# Minibinder mutants against a RadC-like JAB domain

The target is a RadC-like JAB domain-containing protein from Sphingomonadaceae.

Target sequence: MPLLDSTQFLLLNDEWTPIHRVSADDDWREVVHELLQHDSQWLVIEQQRFDDQSPAPRWADIRFSRAISRRLRPIEVKLADHVIQGRGHHFSFRAAGLL

Starting minibinder: MSEKEKKKEEAKEAFKELIKIFLKWLDLSDYSDDDEAIKEAANAMKKAIKKLPDELDEDDLAVLRLIYEFIKKRAKNEEDREVAEVAKAYLKSQ

The two are predicted to dock like this:
Amino acid sequence: MPLLDSTQFLLLNDEWTPIHRVSADDDWREVVHELLQHDSQWLVIEQQRFDDQSPAPRWADIRFSRAISRRLRPIEVKLADHVIQGRGHHFSFRAAGLL
Amino acid sequence: MSEKEKKKEEAKEAFKELIKIFLKWLDLSDYSDDDEAIKEAANAMKKAIKKLPDELDEDDLAVLRLIYEFIKKRAKNEEDREVAEVAKAYLKSQ
Repeated sequence: MPLLDSTQFLLLNDEWTPIHRVSADDDWREVVHELLQHDSQWLVIEQQRFDDQSPAPRWADIRFSRAISRRLRPIEVKLADHVIQGRGHHFSFRAAGLL
Repeated sequence: MSEKEKKKEEAKEAFKELIKIFLKWLDLSDYSDDDEAIKEAANAMKKAIKKLPDELDEDDLAVLRLIYEFIKKRAKNEEDREVAEVAKAYLKSQ
């Protein structure tokens, strides 16, 4: 169940410096409010695999990444990366060509 | 740049081309009733897998395994099932 992973949204400024974090468990309306309040145009999905399991991507991760990208489009925010952490390693969607 | 480094760059580009086609197939599968476009994307994926180099790095292999499992589960036509078979054959050769 990807529901057990701990996932946060990192809001970035134009220099890609993190300026705020929001839990992905929050209502999407709250996420949008924080994006607008912080004037952020870039977002990173930061995901910690449950029980520190392998960061290798799963289908649910790909669908989640794409769903977030779709929701961001109308408010002109872009997904800078989706990073999964686990077992001392990470997987980057952008580095793999998935973004 | 050495010959090894050039071949690694070519391998990475071939895999990124596969990823582009997979993402197109996924968009069509999720949001379109255009059966012919889905079949065309599947055929393009099959060709792209056949152009992959002999070896992929571990991250690319992880993505290919995921593509295989997903297409196997969601195959809607014979073309999709053929992609799964070609991906499986490639993964077995690793």

All structures and binding changes described here are computed predictions, and none has been measured.

## Helix 4 and the middle of helix 3

The first mutant, S93->K in binder helix 4, scores about level with the starting design. Neither side chain keeps up any contact with the target, so the added charge probably has nothing to act on. The starting design remains the current lead.

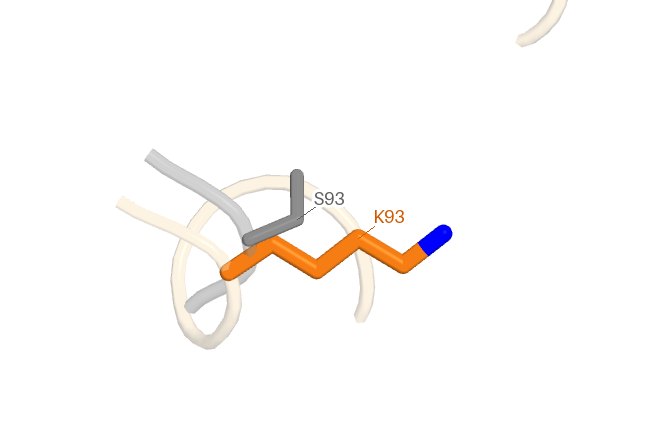
S93->K, with the old side chain in gray and the new in orange; target residues, blue in other close-ups, are too distant to be drawn. Throughout, dashed lines are the polar contacts of just the one model drawn; some don't hold up in repeat predictions, and the text doesn't count them.

L66->W, in helix 3, is predicted to impair binding. The leucine lies against target P57, R58 and W59, where a loop runs into a helix. With tryptophan the binder cannot be placed reliably, which suggests that the indole is too large for this spot.

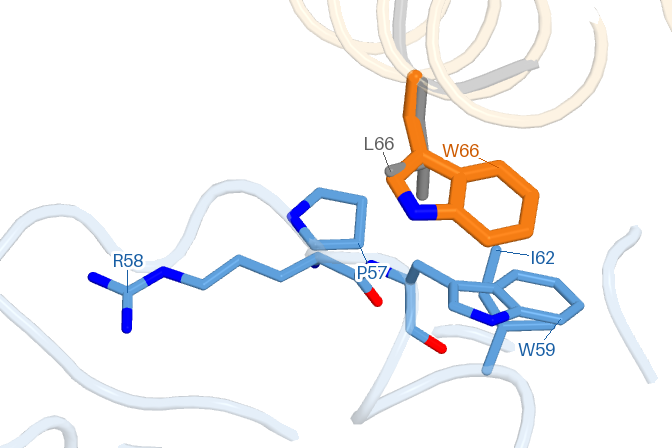
L66->W laid onto the earlier design's pose, beside target P57, R58, W59 and I62.

L66->Y also scores below the current lead. Its binding geometry is uncertain too, but a second aromatic faring poorly hints that there is little room for a rigid ring next to target P57 through W59.

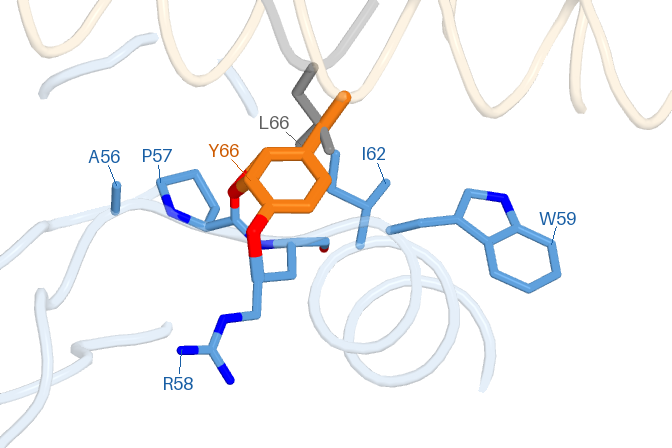
L66->Y with target A56, P57, R58, W59 and I62.

Combining K12->R in helix 1 with L66->E leaves predicted affinity about unchanged, and neither is kept. Binder residue 12 only grazes target A95, and as arginine A96 too. The glutamate gives up target P57 but stays against R58 and hydrogen bonds to the W59 backbone. Position 66 thus seems to tolerate a polar side chain, though the two mutations could be offsetting each other.

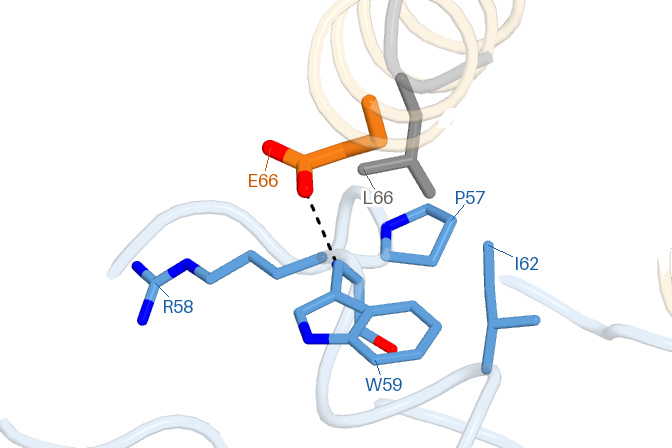
L66->E with target P57, R58, W59 and I62.

## The target-facing sides of helices 1 and 3

The calculation disfavors F22->N in helix 1. The phenylalanine makes only glancing contact with target W59, yet the mutant has no dependable placement. Losing a large hydrophobic group may loosen the binder's own packing.

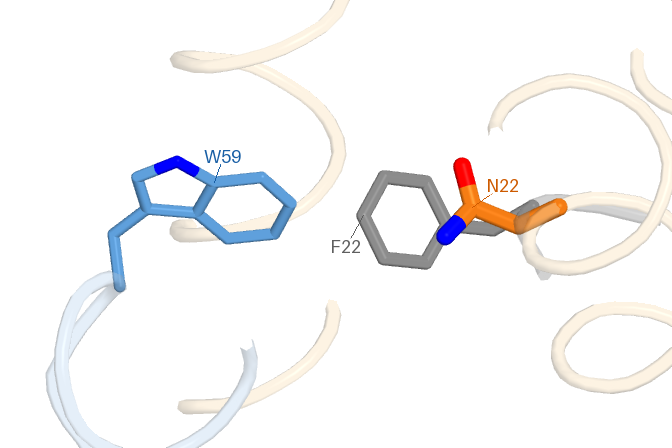
F22->N near target W59.

A mutant with D30->N in helix 1 and D59->P in helix 3 scores far below the current lead. Beforehand, binder D30 has no lasting target contact and D59 rests on target strand residue F91; afterward, the arrangement is uncertain. Proline may disturb the helix, but this pair cannot separate the two effects.

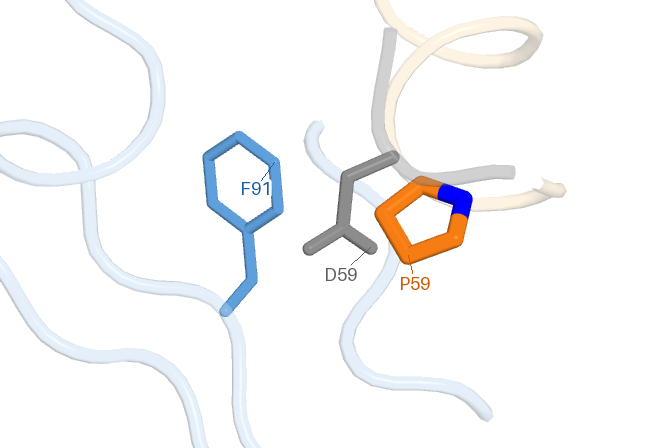
D59->P beside target F91.

With L23->V in helix 1, predicted affinity decreases. The leucine just reaches target R66, G97 and L98, and the valine mutant finds no well-defined pose. Valine's shorter reach and lower helix propensity are both plausible causes.

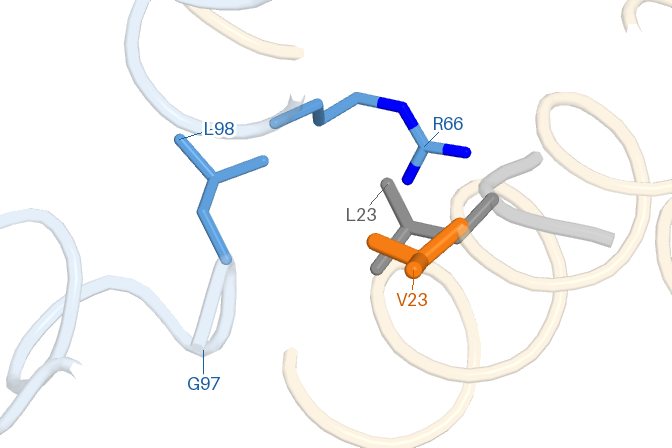
L23->V with target R66, G97 and L98.

With L66->V, predicted affinity increases greatly, and this mutant becomes the current lead. Where leucine meets target P57, R58 and W59, valine sits against R58 and I62. Elsewhere, binder K16 gains a hydrogen bond to the target A95 backbone, binder F70 reaches target I62, and binder K73 meets target W59, which binder L26 leaves. A compact side chain may let helix 3 settle more snugly. That would fit the poor showing of both aromatics and the neutral result of the glutamate-containing pair.

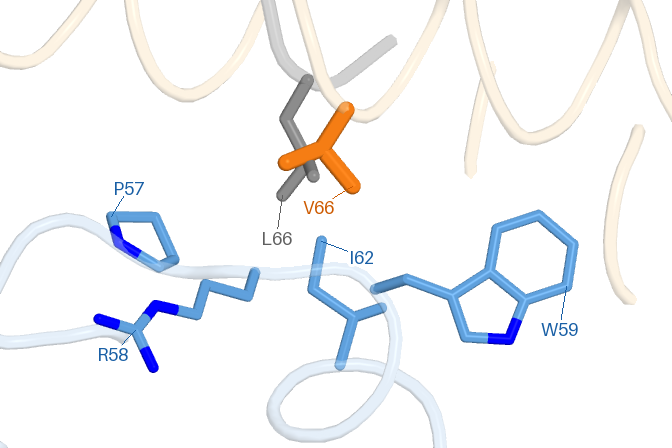
L66->V with target P57, R58, W59 and I62.

D27->L, in helix 1, makes the modelled interface deteriorate sharply. The aspartate forms a salt bridge with R66 on a target helix. Leucine has no charge to offer the arginine, which probably explains why the complex can no longer be modelled with confidence.

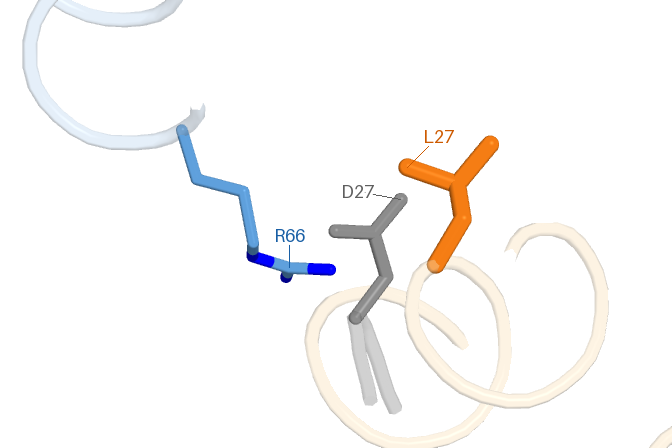
D27->L beside target R66.

I19->S in helix 1, together with A48->K in helix 2, is favored by the calculation, and both join the current lead. The isoleucine leans on target L98, whereas serine touches G97 and L98 and hydrogen bonds to the A96 backbone. Binder K16 trades its hydrogen bond for packing against target A95 and G97, and binder F70 leaves target I62. A small hydroxyl suits exposed backbone, and binder residue 48 has no steady contact in either form, so serine is the likelier contributor, although no mutant isolates it.

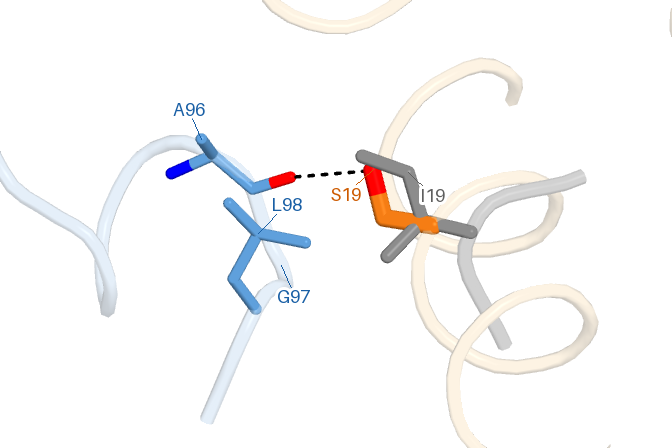
I19->S with target A96, G97 and L98.

## Around target F91 and the C-terminal tail

V63->F, in helix 3, is predicted to impair binding severely. The valine nestles against target F91 and L98, and the mutant has no trustworthy pose. Since phenylalanine is also hydrophobic, size or shape is the probable problem.

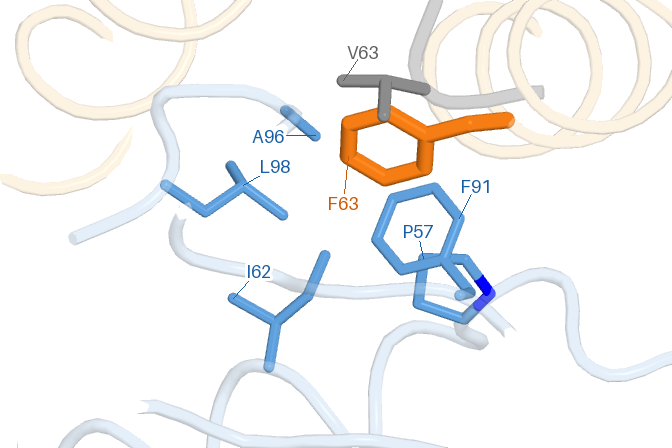
V63->F among target P57, I62, F91, A96 and L98.

On its own, D59->P scores below the current lead. Proline keeps the aspartate's contact with target F91, and a like-charge approach between binder R74 and target R63 disappears, so the contacts do not explain the loss. Proline's constrained backbone may be a poor fit for this part of helix 3.

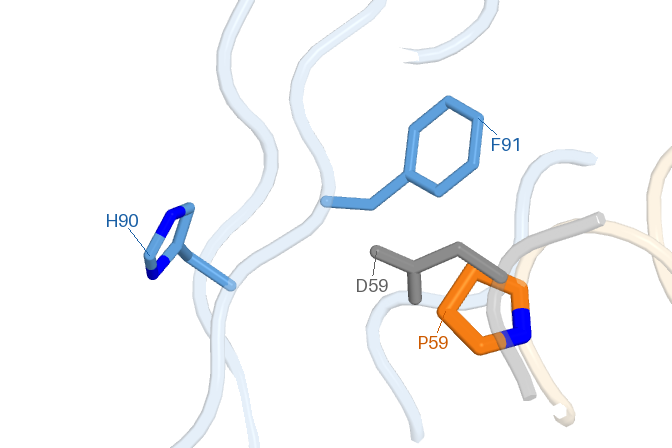
D59->P with target H90 and F91.

Pairing K16->Y with D30->Y, both in helix 1, decreases predicted affinity steeply. In the current lead, K16 lies along target A95, A96 and G97, and D30 now forms a salt bridge with target R66. The mutant's placement is unresolved, and either bulky ring could be responsible.

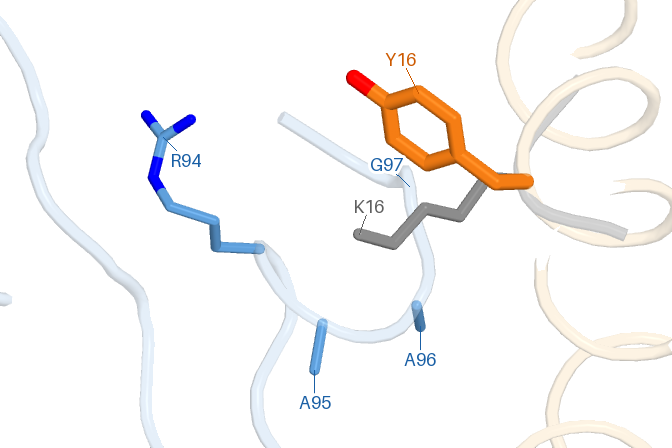
K16->Y laid onto the earlier design's pose, with target R94, A95, A96 and G97.

The modelled interface deteriorates with the adjacent helix 1 mutations F15->W and K16->R. Tryptophan turns a faint contact with target A96 into a hydrogen bond to its backbone, but arginine loses the lysine's hold on target A95 through G97. Binder K12 gains a hydrogen bond to the target A95 backbone, and binder S19 switches its bond from target A96 to G97. The new bonds apparently fail to repay the lost packing, though neither mutation can be blamed alone.

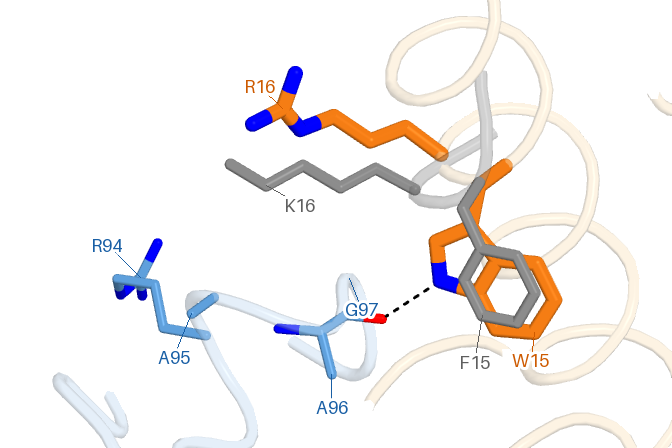
K16->R and F15->W with target R94, A95, A96 and G97.

## Facing the target helix that carries W59 and R66

D30->Y alone is strongly disfavored by the calculation. It removes the salt bridge to target R66 and leaves the binder without a reliable position. This mutation could therefore account for the earlier result with K16->Y, whose own effect remains unknown.

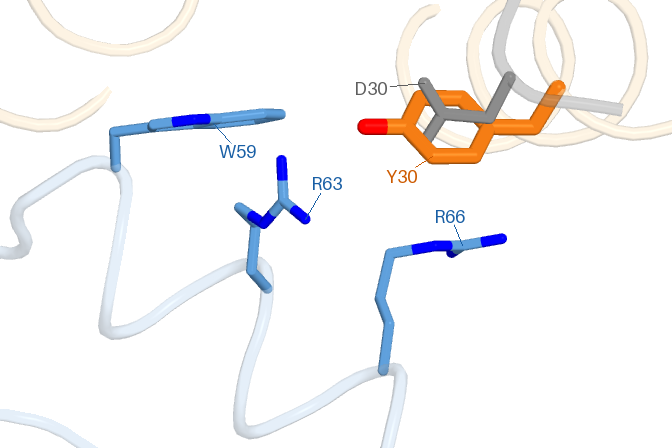
D30->Y with target W59, R63 and R66.

Repeated on the current lead, D27->L again scores far below its parent. The salt bridge from position 27 to target R66 is lost, and the pose is again doubtful. Binder D30 seemingly cannot cover for it, suggesting that the arginine needs both carboxylates.

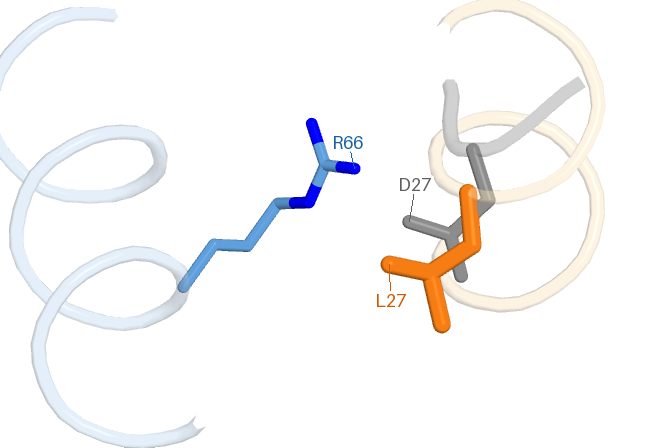
D27->L and target R66.

L23->N with L26->K, both in helix 1, brings a large decrease in predicted affinity. The leucines contact target L98 and R66, respectively. In the mutant the binder shifts, putting N23 against target E15 and K26 loosely near target W16 and W42. Binder D27 loses its salt bridge, and binder K16 leaves target A95 and G97. Making this hydrophobic patch polar probably removes what holds helix 1 in register.

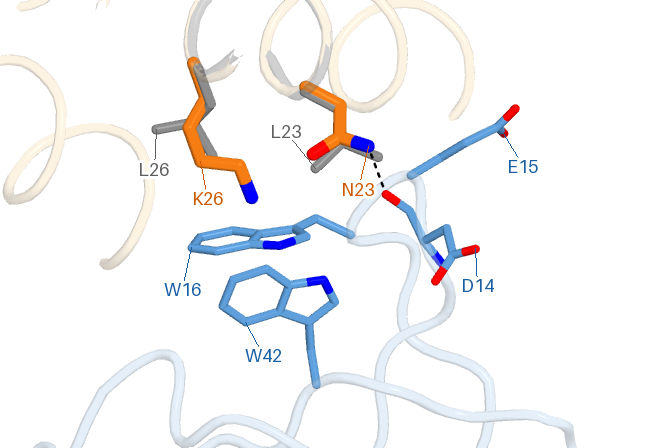
L23->N and L26->K, with the old binder laid onto the new pose near target D14, E15, W16 and W42.

F70->E, in helix 3, is predicted to improve binding and is carried forward. Glutamate lies against target W59, as phenylalanine does. Binder L23 gains target L99, binder L26 regains target W59, and binder R74 no longer sits close to the like-charged target R63. The glutamate's methylenes may supply enough packing while its charge eases a positively charged neighborhood, though no new salt bridge to the target appears.

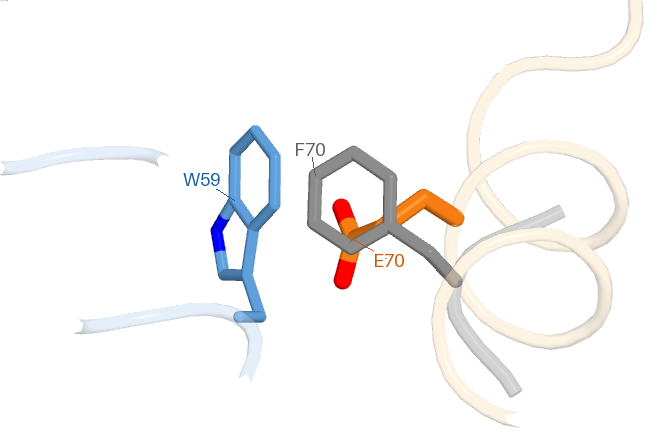
F70->E beside target W59.

## The whole interface

The best design overall carries I19->S, A48->K, L66->V and F70->E. It scores far above the starting design, and its interface is predicted with confidence.

Final sequence: MSEKEKKKEEAKEAFKELSKIFLKWLDLSDYSDDDEAIKEAANAMKKKIKKLPDELDEDDLAVLRVIYEEIKKRAKNEEDREVAEVAKAYLKSQ

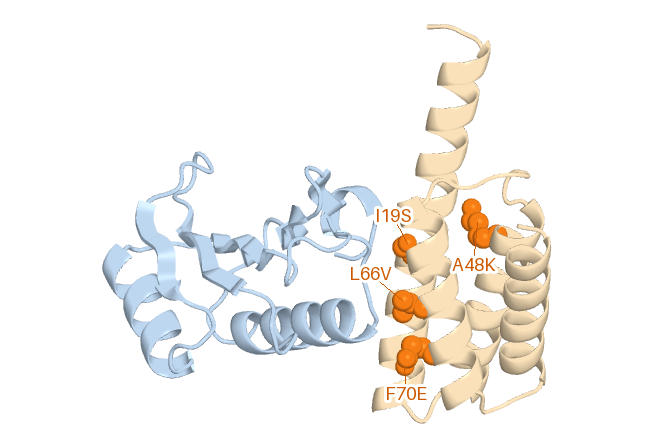
The final complex, with the target in pale blue, the binder in pale orange and side chains that differ from the start as orange spheres.

On binder helix 1, the predictions favor acidic side chains at 27 and 30, paired with target R66, while the unmutated binder Y31 hydrogen bonds to target R70. They favor hydrophobic residues at binder positions 22, 23 and probably 26, with L23 against target L98 and L99 and L26 against target W59 and R66. Along the target's tail, binder K16 and a small hydrogen-bonding residue at 19 fare best, although both conclusions rest on paired mutations.

On binder helix 3, the predictions favor compact valines at 63, against target P57, F91 and L98, and at 66, against target R58, W59 and I62. At binder position 70, beside target W59, they prefer glutamate to phenylalanine. The binder changes they argue against are aromatic rings at 63 or 66, proline at 59, polar replacements in the hydrophobic patch of helix 1, and the loss of either acid facing target R66.